Minibinder design against a bacterial NIL domain

The target is a bacterial NIL domain-containing protein, or possibly a single domain of it. The binding site spans a helical stretch and the neighbouring strands, along with adjoining loop residues.

Target sequence: MSATIRKLTMSFPQKLIREPILHNISMKFGVVFNISRANVNDEMGYLELSLEGTDEALDQAIKYLSERGVTITES

The starting design is a helical minibinder of 91 residues: SKKERVFKRMMRILKKQLKKAKKEGKKAVKEANEEMEEVMEEEVEDKSEEAKKAKKTLKKQAKNAMEEKKDPEDAIFILFVLFQQFLMHFL

Modelled complex:
């Protein structure tokens, strides 16, 4: 029962910035996010972030994000 | 709607402070945080324990973003995302 840190790059349609997707994964799965870089324009959002949690919680969070239309690359 | 009006206000703050960041650096970052906090305090009426805890977490994350980095534009974008995530949940 140990915490893992995964570093992710995320891109998504700008409309998702109107949705609380990061707050949702924190609330639903108990993961902690830390944003290291962000960029937003009229078409797209881009984030570099770390997620901390159990492997199961991180798998669930990544699945949730992918289902919402987030493109994820793990570093 | 209230969410759309607030989003447009947040976008105006973002665009304004990104332009100022080129000349004013950390001053623009501080102003962005102050303006985004003002939006939060004016528009969010939720007084629940959940909202109070989330505000505390947000303020800690915002402080870290302002202190840790680096590029003022990166800091301003991070602030925008943090406050926007909070606003979209609690409006």
């Amino acid at each position: 029962m140990s915490a893992t840190i995964r570093k992710l790059t995320m891109s998504f349609p700008q409309k998702l910035i109107r949705e609380p997707i990061l707050h949702n994964i924190s609330m639903k799965f108990g993961v902690v996010f830390n944003i290291s870089r962000a960029n937003v324009n009229d078409e797209m959002g881009y984030l570099e972030l770390s997620l901390e949690g159990t492997d199961e919680a991180l798998d669930q969070a990544i699945k949730y994000l992918s289902e919402r239309g987030v493109t994820i690359t793990e570093s | 709607s209230k969410k759309e009006r607030v989003f447009k206000r947040m976008m105006r703050i973002l665009k304004k402070q990104l332009k100022k960041a080129k000349k004013e650096g950390k001053k623009a970052v501080k102003e962005a945080n102050e303006e985004m906090e003002e939006v939060m305090e004016e528009e969010v009426e939720d007084k629940s324990e959940e909202a109070k805890k989330a505000k505390k977490t947000l303020k800690k994350q915002a402080k870290n973003a302002m202190e840790e980095k680096k590029d003022p534009e990166d800091a301003i974008f991070i602030l925008f995302v943090l406050f926007q995530q909070f606003l979209m949940h609690f409006l």

The binder's fourth helix supplies most of the starting contacts. It runs from the target's strand residues Ile35 to Val40, past Ile17, to the segment from Arg18 to His23. The binder's first helix also reaches target Ile17 and Arg18, and its third reaches target Phe33.

All structures and outcomes here are computed predictions, and none has been confirmed by experiment. Each variant is compared with the parent, meaning the best design at that point.

1. The Q84L variant is predicted to be a stronger binder than the parent. Binder position 84, in the fourth helix, lies against target Ile17 with either side chain. Leucine probably suits this hydrophobic neighbour better than the polar amide of glutamine does. Elsewhere, binder His89 gains a hydrogen bond to target His23, while binder Phe80 loses contact with target Val40. Q84L is carried forward into the new parent.

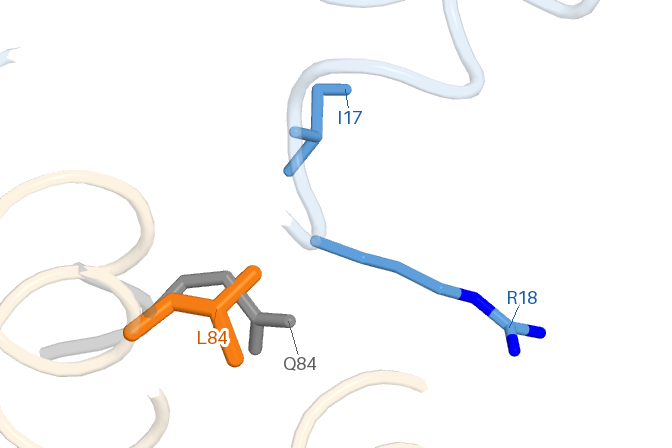
Q84L beside target Ile17 and Arg18, with the old side chain in gray, the new one in orange and target residues in blue. In every panel, a dashed line is a polar contact in that particular model; the discussion ignores those that don't recur across predictions.

2. In the Q85Y variant, the modelled interaction with the target is greatly weakened. Binder Gln85, in the fourth helix, hydrogen-bonds to the backbone of target Glu19, Ile21, Leu22 and His23. Tyrosine rests against target Ile17, Ile21 and Leu22 but makes none of those bonds. A glutamine amide can both donate and accept hydrogen bonds, and ring contacts appear to be a poor substitute here.

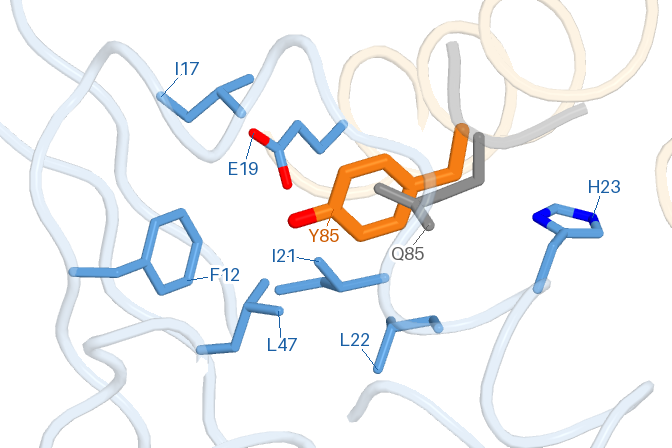
Q85Y with target Ile17, Glu19, Ile21, Leu22 and His23.

3. F80K pushes predicted binding sharply downward. Binder Phe80, in the fourth helix, leans on target Ile17, whereas lysine only grazes target Val40. Binder Leu84 loses its contact with target Ile17 as well. The likely cost is trading a hydrophobic ring for a charged group beside a nonpolar patch.

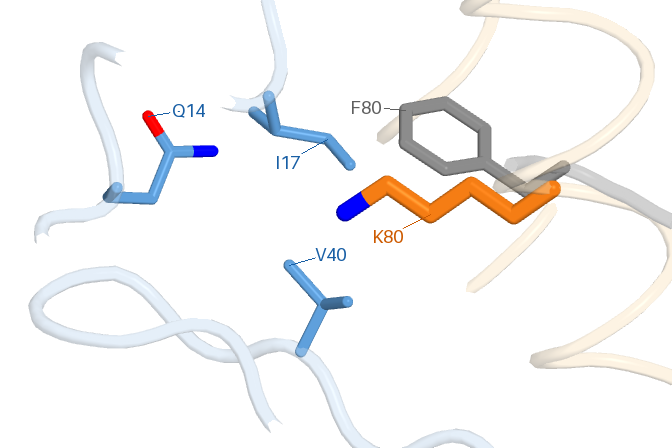
F80K with target Gln14, Ile17 and Val40.

4. M88Y seems to hurt binding in the prediction. Near the end of the fourth helix, binder Met88 lies across target Arg18 and Pro20, and tyrosine keeps only the Arg18 contact. Binder Gln85 also loses its bond to the target His23 backbone, and binder Phe80 leaves target Ile17. A rigid ring may fit this surface less readily than flexible methionine.

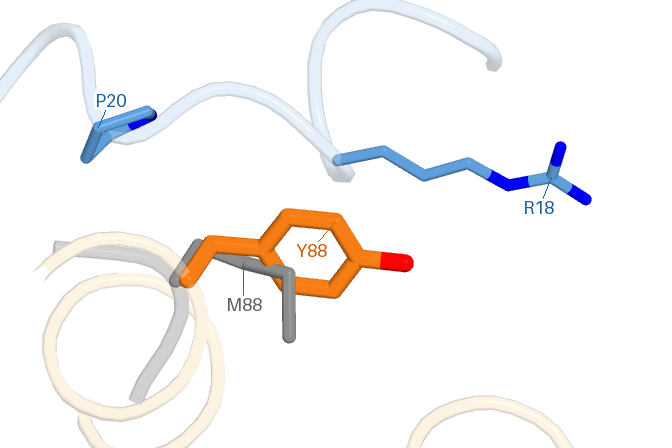
M88Y with target Arg18 and Pro20.

5. Q85K, within the binding region, strongly disfavors predicted binding. The variant cannot be placed on the target with confidence, so there are no new contacts to interpret. Lysine is charged and its side chain can only donate hydrogen bonds, so it probably cannot reproduce the pairing of binder Gln85 with the target backbone.

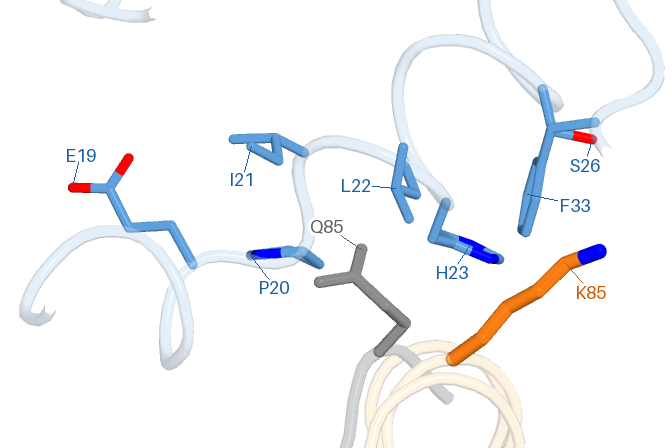
Q85K with target Glu19, Pro20, Ile21, Leu22 and His23.

6. The L82V variant is predicted to bind about as well as the parent. Binder Leu82, in the fourth helix, sits against target Ile35, which the shorter valine only just reaches. Close contact from this position therefore seems to matter little, at least when the side chain stays hydrophobic. The parent keeps leucine.

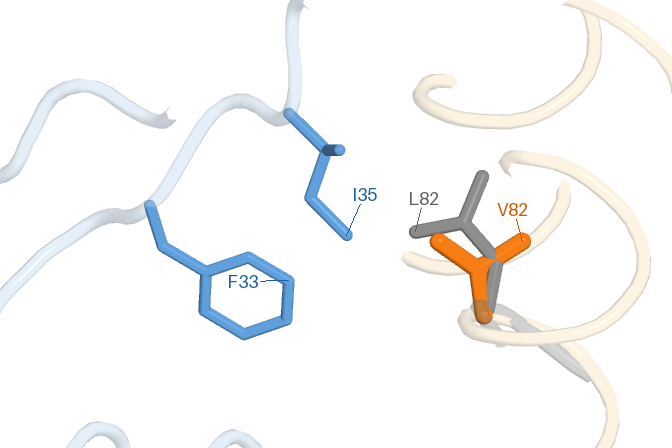
L82V with target Phe33 and Ile35.

7. In the L84F variant, the computed interaction is much weaker. Phenylalanine keeps leucine's contact with target Ile17 and adds target Arg18, but binder Phe80 loses target Ile17 and binder Gln85 loses its bond to the target His23 backbone. New links from binder Lys15 to target Asp42 and from binder Lys69 to target Ser36 do not compensate. The ring may be too bulky, shifting its neighbours in a way that leucine does not.

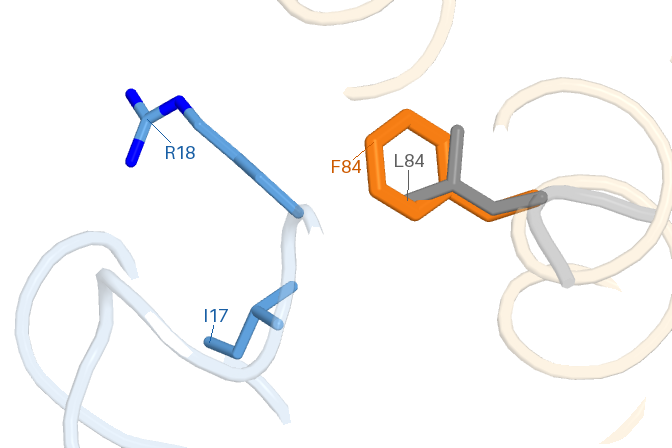
L84F with target Ile17 and Arg18.

8. F7Q moves predicted binding downward. Binder position 7, in the first helix, touches target Arg18 both before and after the mutation. An aromatic face can lie favorably against arginine, and glutamine may be a poorer partner. Binder Gln85 also exchanges its bond to the target His23 backbone for one to the target Ile17 backbone, so the cause need not be local.

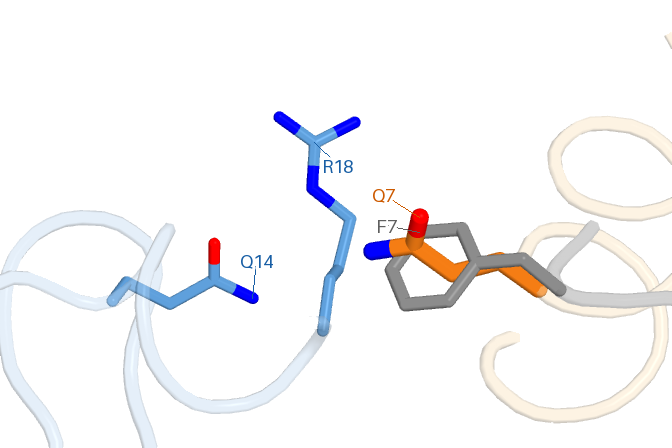
F7Q with target Gln14 and Arg18.

9. M88W appears to hurt modelled binding badly. Tryptophan stays against target Arg18 and hydrogen-bonds to its backbone, but gives up methionine's contact with target Pro20. Binder Phe90 also comes away from target His23. Together with the tyrosine variant, this suggests that larger rings are harder to accommodate at this end of the helix.

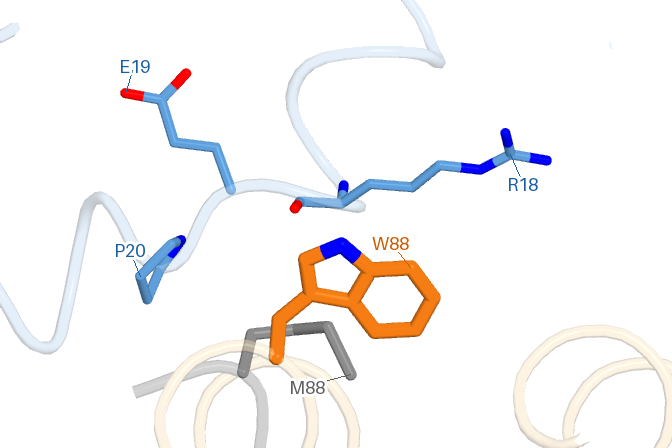
M88W with target Arg18, Glu19 and Pro20.

10. Q85M strongly disfavors binding in the model. Methionine is close to glutamine in size and touches target Ile17, Pro20 and Ile21, but it makes none of the bonds to the target backbone. Binder Phe80 loses target Ile17, and binder Met88 loses target Pro20. Since tyrosine and lysine also fare very poorly, the amide itself is probably what this position needs.

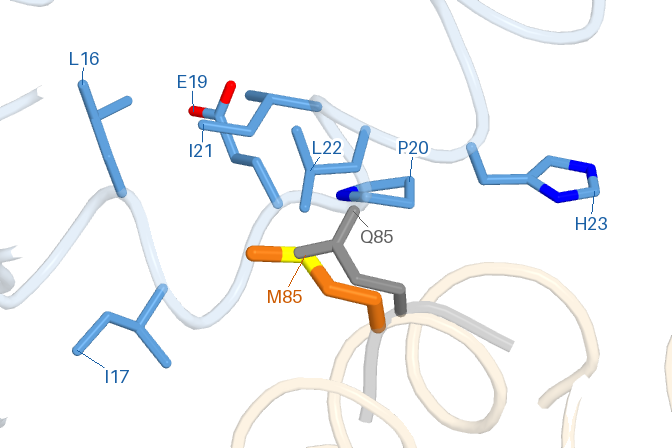
Q85M with target Ile17, Glu19, Pro20, Ile21, Leu22 and His23.

11. The D74Y variant is a weaker predicted binder than the parent. Binder Asp74, early in the fourth helix, forms a salt bridge with target Arg37. Tyrosine still touches that arginine but offers no opposite charge, which plausibly accounts for the drop. Binder Met88 also loses contact with target Pro20.

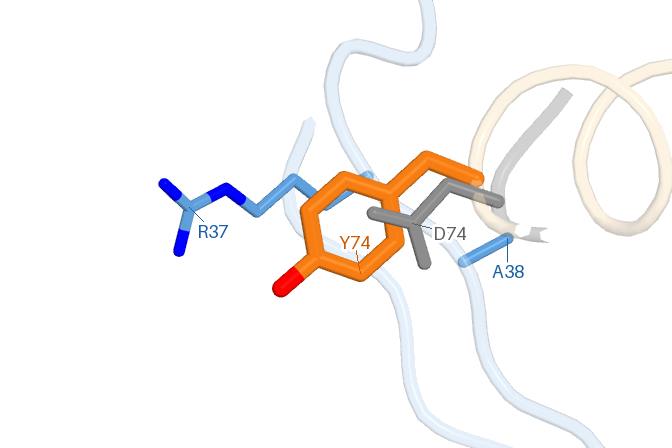
D74Y with target Arg37 and Ala38.

12. In the I78H variant, the predicted interaction is greatly weakened. Binder Ile78, in the fourth helix, covers target Ile35, Ser36 and Arg37 along a strand. Histidine keeps only Ile35, adding a hydrogen bond to its backbone. Binder Gln61 and Gln85 lose their bonds to the backbone of target Phe33 and His23, respectively. A flat, polar ring seems to match this strand less well than a branched aliphatic side chain.

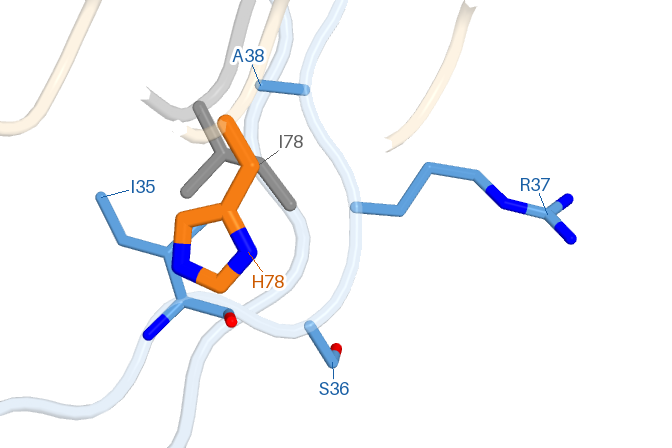
I78H with target Ile35, Ser36, Arg37 and Ala38.

13. I78Y drives computed binding steeply downward. No reliable arrangement of the complex emerges, so the contacts cannot explain the result. One possibility is that tyrosine is too large for the space that binder Ile78 fills against the target strand.

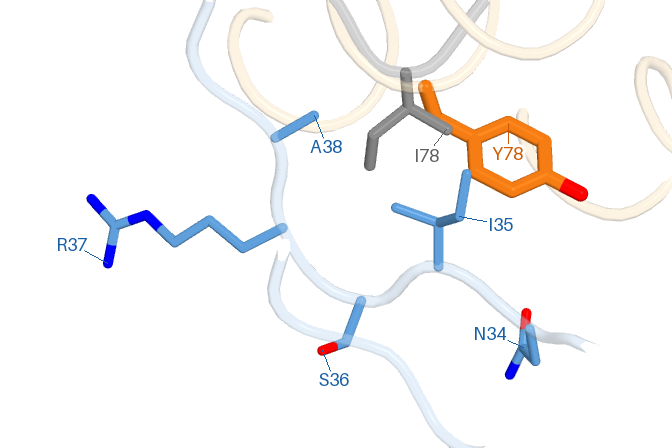
I78Y with target Asn34, Ile35, Ser36, Arg37 and Ala38.

14. I78K looks very damaging to predicted binding. Lysine touches target Ile35 and Ser36 and hydrogen-bonds to the Ile35 backbone, but loses target Arg37, whose positive charge may repel it. Across histidine, tyrosine and lysine, the simplest inference is that this position needs the compact, nonpolar shape of isoleucine, and that an added backbone bond cannot replace it.

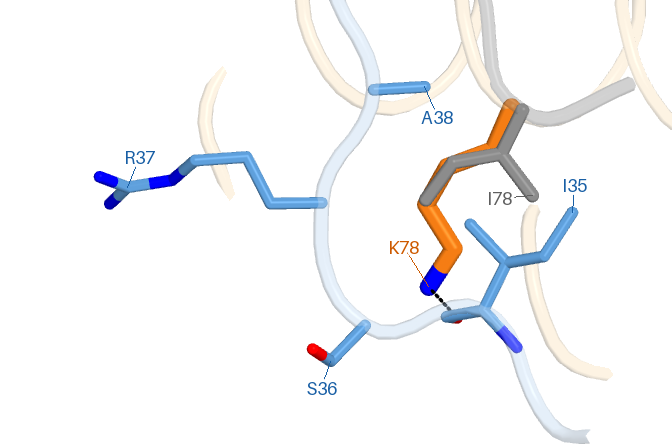
I78K with target Ile35, Ser36, Arg37 and Ala38.

15. V81H is predicted to disfavor binding. Binder Val81, midway along the fourth helix, nestles against target Ile35 and Leu47. Histidine keeps Leu47, trades Ile35 for target Ala38 and hydrogen-bonds to the target Asn39 backbone, while binder Phe80 loses target Ile17. A small nonpolar side chain appears to suit this hydrophobic spot better, despite the new bond.

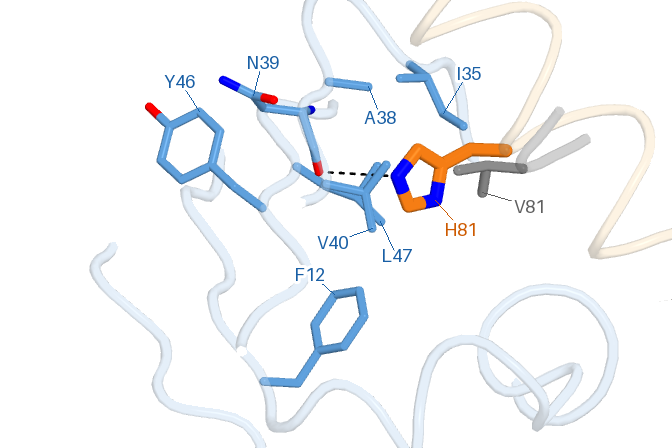
V81H with target Ile35, Ala38, Asn39 and Leu47.

16. The F77S variant is expected to bind more strongly than the parent. Binder Phe77, in the fourth helix, spans target Ala38, Asn39 and Val40, whereas serine touches only Ala38. Other binder residues gain contacts: Leu14 meets target Val40, Lys15 forms a salt bridge with target Asp42, and Asp74 lies more closely against target Arg37. Removing the ring may let the first helix settle nearer the target. F77S joins Q84L in the new parent.

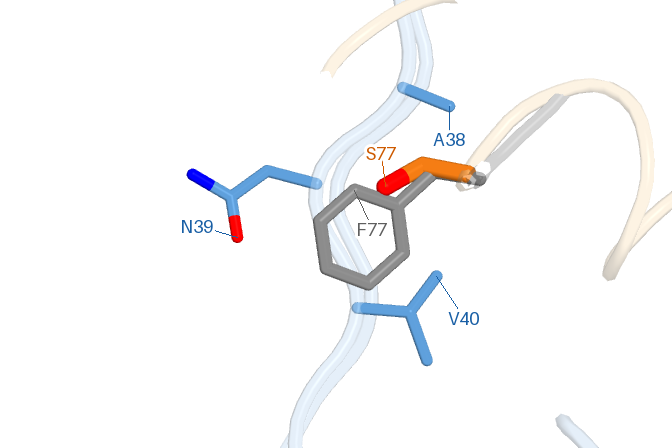
F77S with target Ala38, Asn39 and Val40.

17. In the E34K variant, the modelled interaction is preserved. Binder position 34 lies in the second helix and makes no lasting contact with the target as either glutamate or lysine, which probably explains why the charge reversal has so little effect. The parent keeps glutamate.

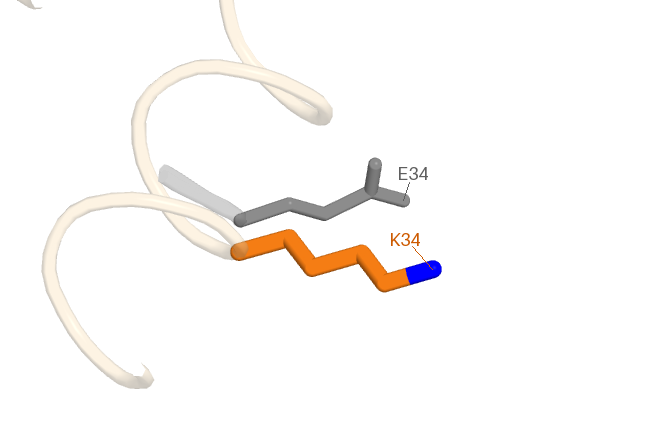
E34K, with no target residue close enough to be drawn.

18. M88W, now made in the parent carrying Ser77, pushes predicted binding far downward. This time tryptophan touches target Arg18, Glu19 and Pro20 and hydrogen-bonds to the backbone of target Ile17 and Arg18. However, binder His89 loses target Pro20, and binder Phe90 again loses target His23. Keeping Pro20 in reach of position 88 is evidently not enough, and the large ring may displace the end of the helix in both parents.

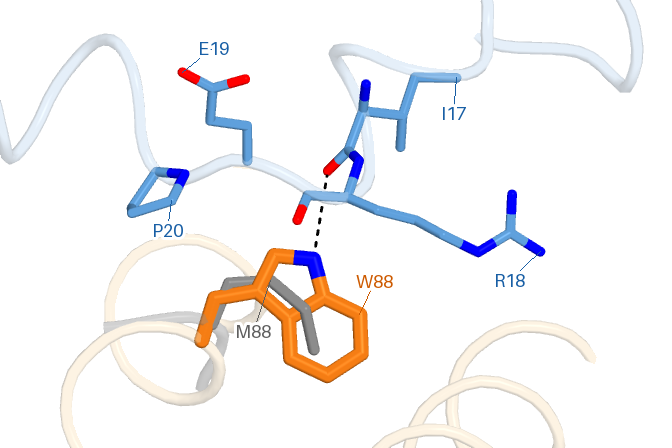
M88W with target Ile17, Arg18, Glu19 and Pro20.

19. K15E seems neutral for predicted binding. Binder Lys15, in the first helix, forms a salt bridge with target Asp42, and glutamate puts a like charge nearby instead. Binder Phe80 also loses target Ile17. The contacts do not explain this tolerance, but it suggests that the Lys15 salt bridge is not the main source of the gain from F77S. The parent keeps lysine.

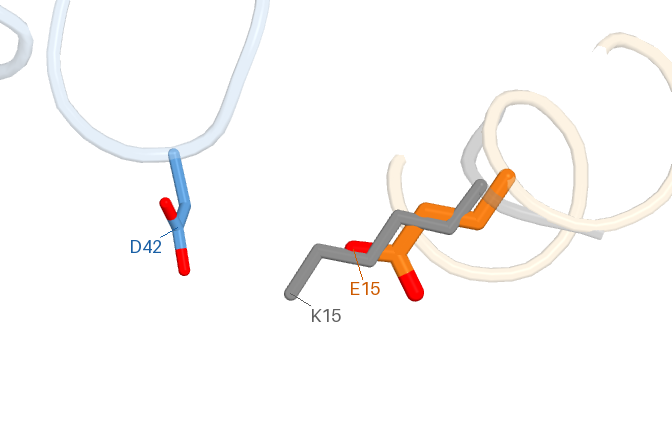
K15E with target Asp42.

The best design overall is F77S+Q84L. It is predicted to bind far better than the starting design, and its interface is modelled with confidence.

Final sequence: SKKERVFKRMMRILKKQLKKAKKEGKKAVKEANEEMEEVMEEEVEDKSEEAKKAKKTLKKQAKNAMEEKKDPEDAISILFVLFLQFLMHFL

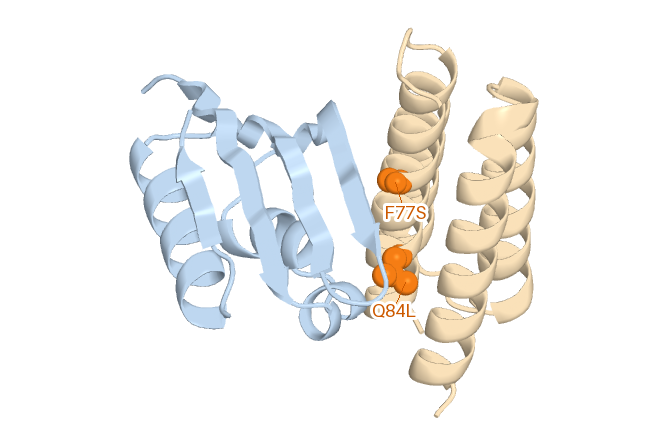
The whole final complex, with the target in pale blue, the binder in pale orange and the side chains that differ from the start as orange spheres.

The predictions favor a binder whose fourth helix combines well-fitted hydrophobic side chains with a few specific polar ones. Binder Gln85 appears essential, its amide bonding to the target backbone around Ile21 to His23. Binder Ile78 and Val81 supply compact aliphatic groups for the strand surface around target Ile35 and Leu47, while binder Phe80 and Leu84 cover target Ile17. Flexible binder Met88 suits target Arg18 and Pro20, aromatic binder Phe7 suits target Arg18, and acidic binder Asp74 pairs with target Arg37. At binder position 77, opposite target Ala38, a small serine is preferred to phenylalanine.

The predictions argue against replacing the binder's amide at 85, putting aromatic rings at 84 or 88, placing polar or charged groups at 78, 80 or 81, and removing the acid at 74. Extra hydrogen bonds do not appear to make up for a poor fit. Binder positions 15, 34 and 82 tolerate the mutations tried, with little change in predicted binding.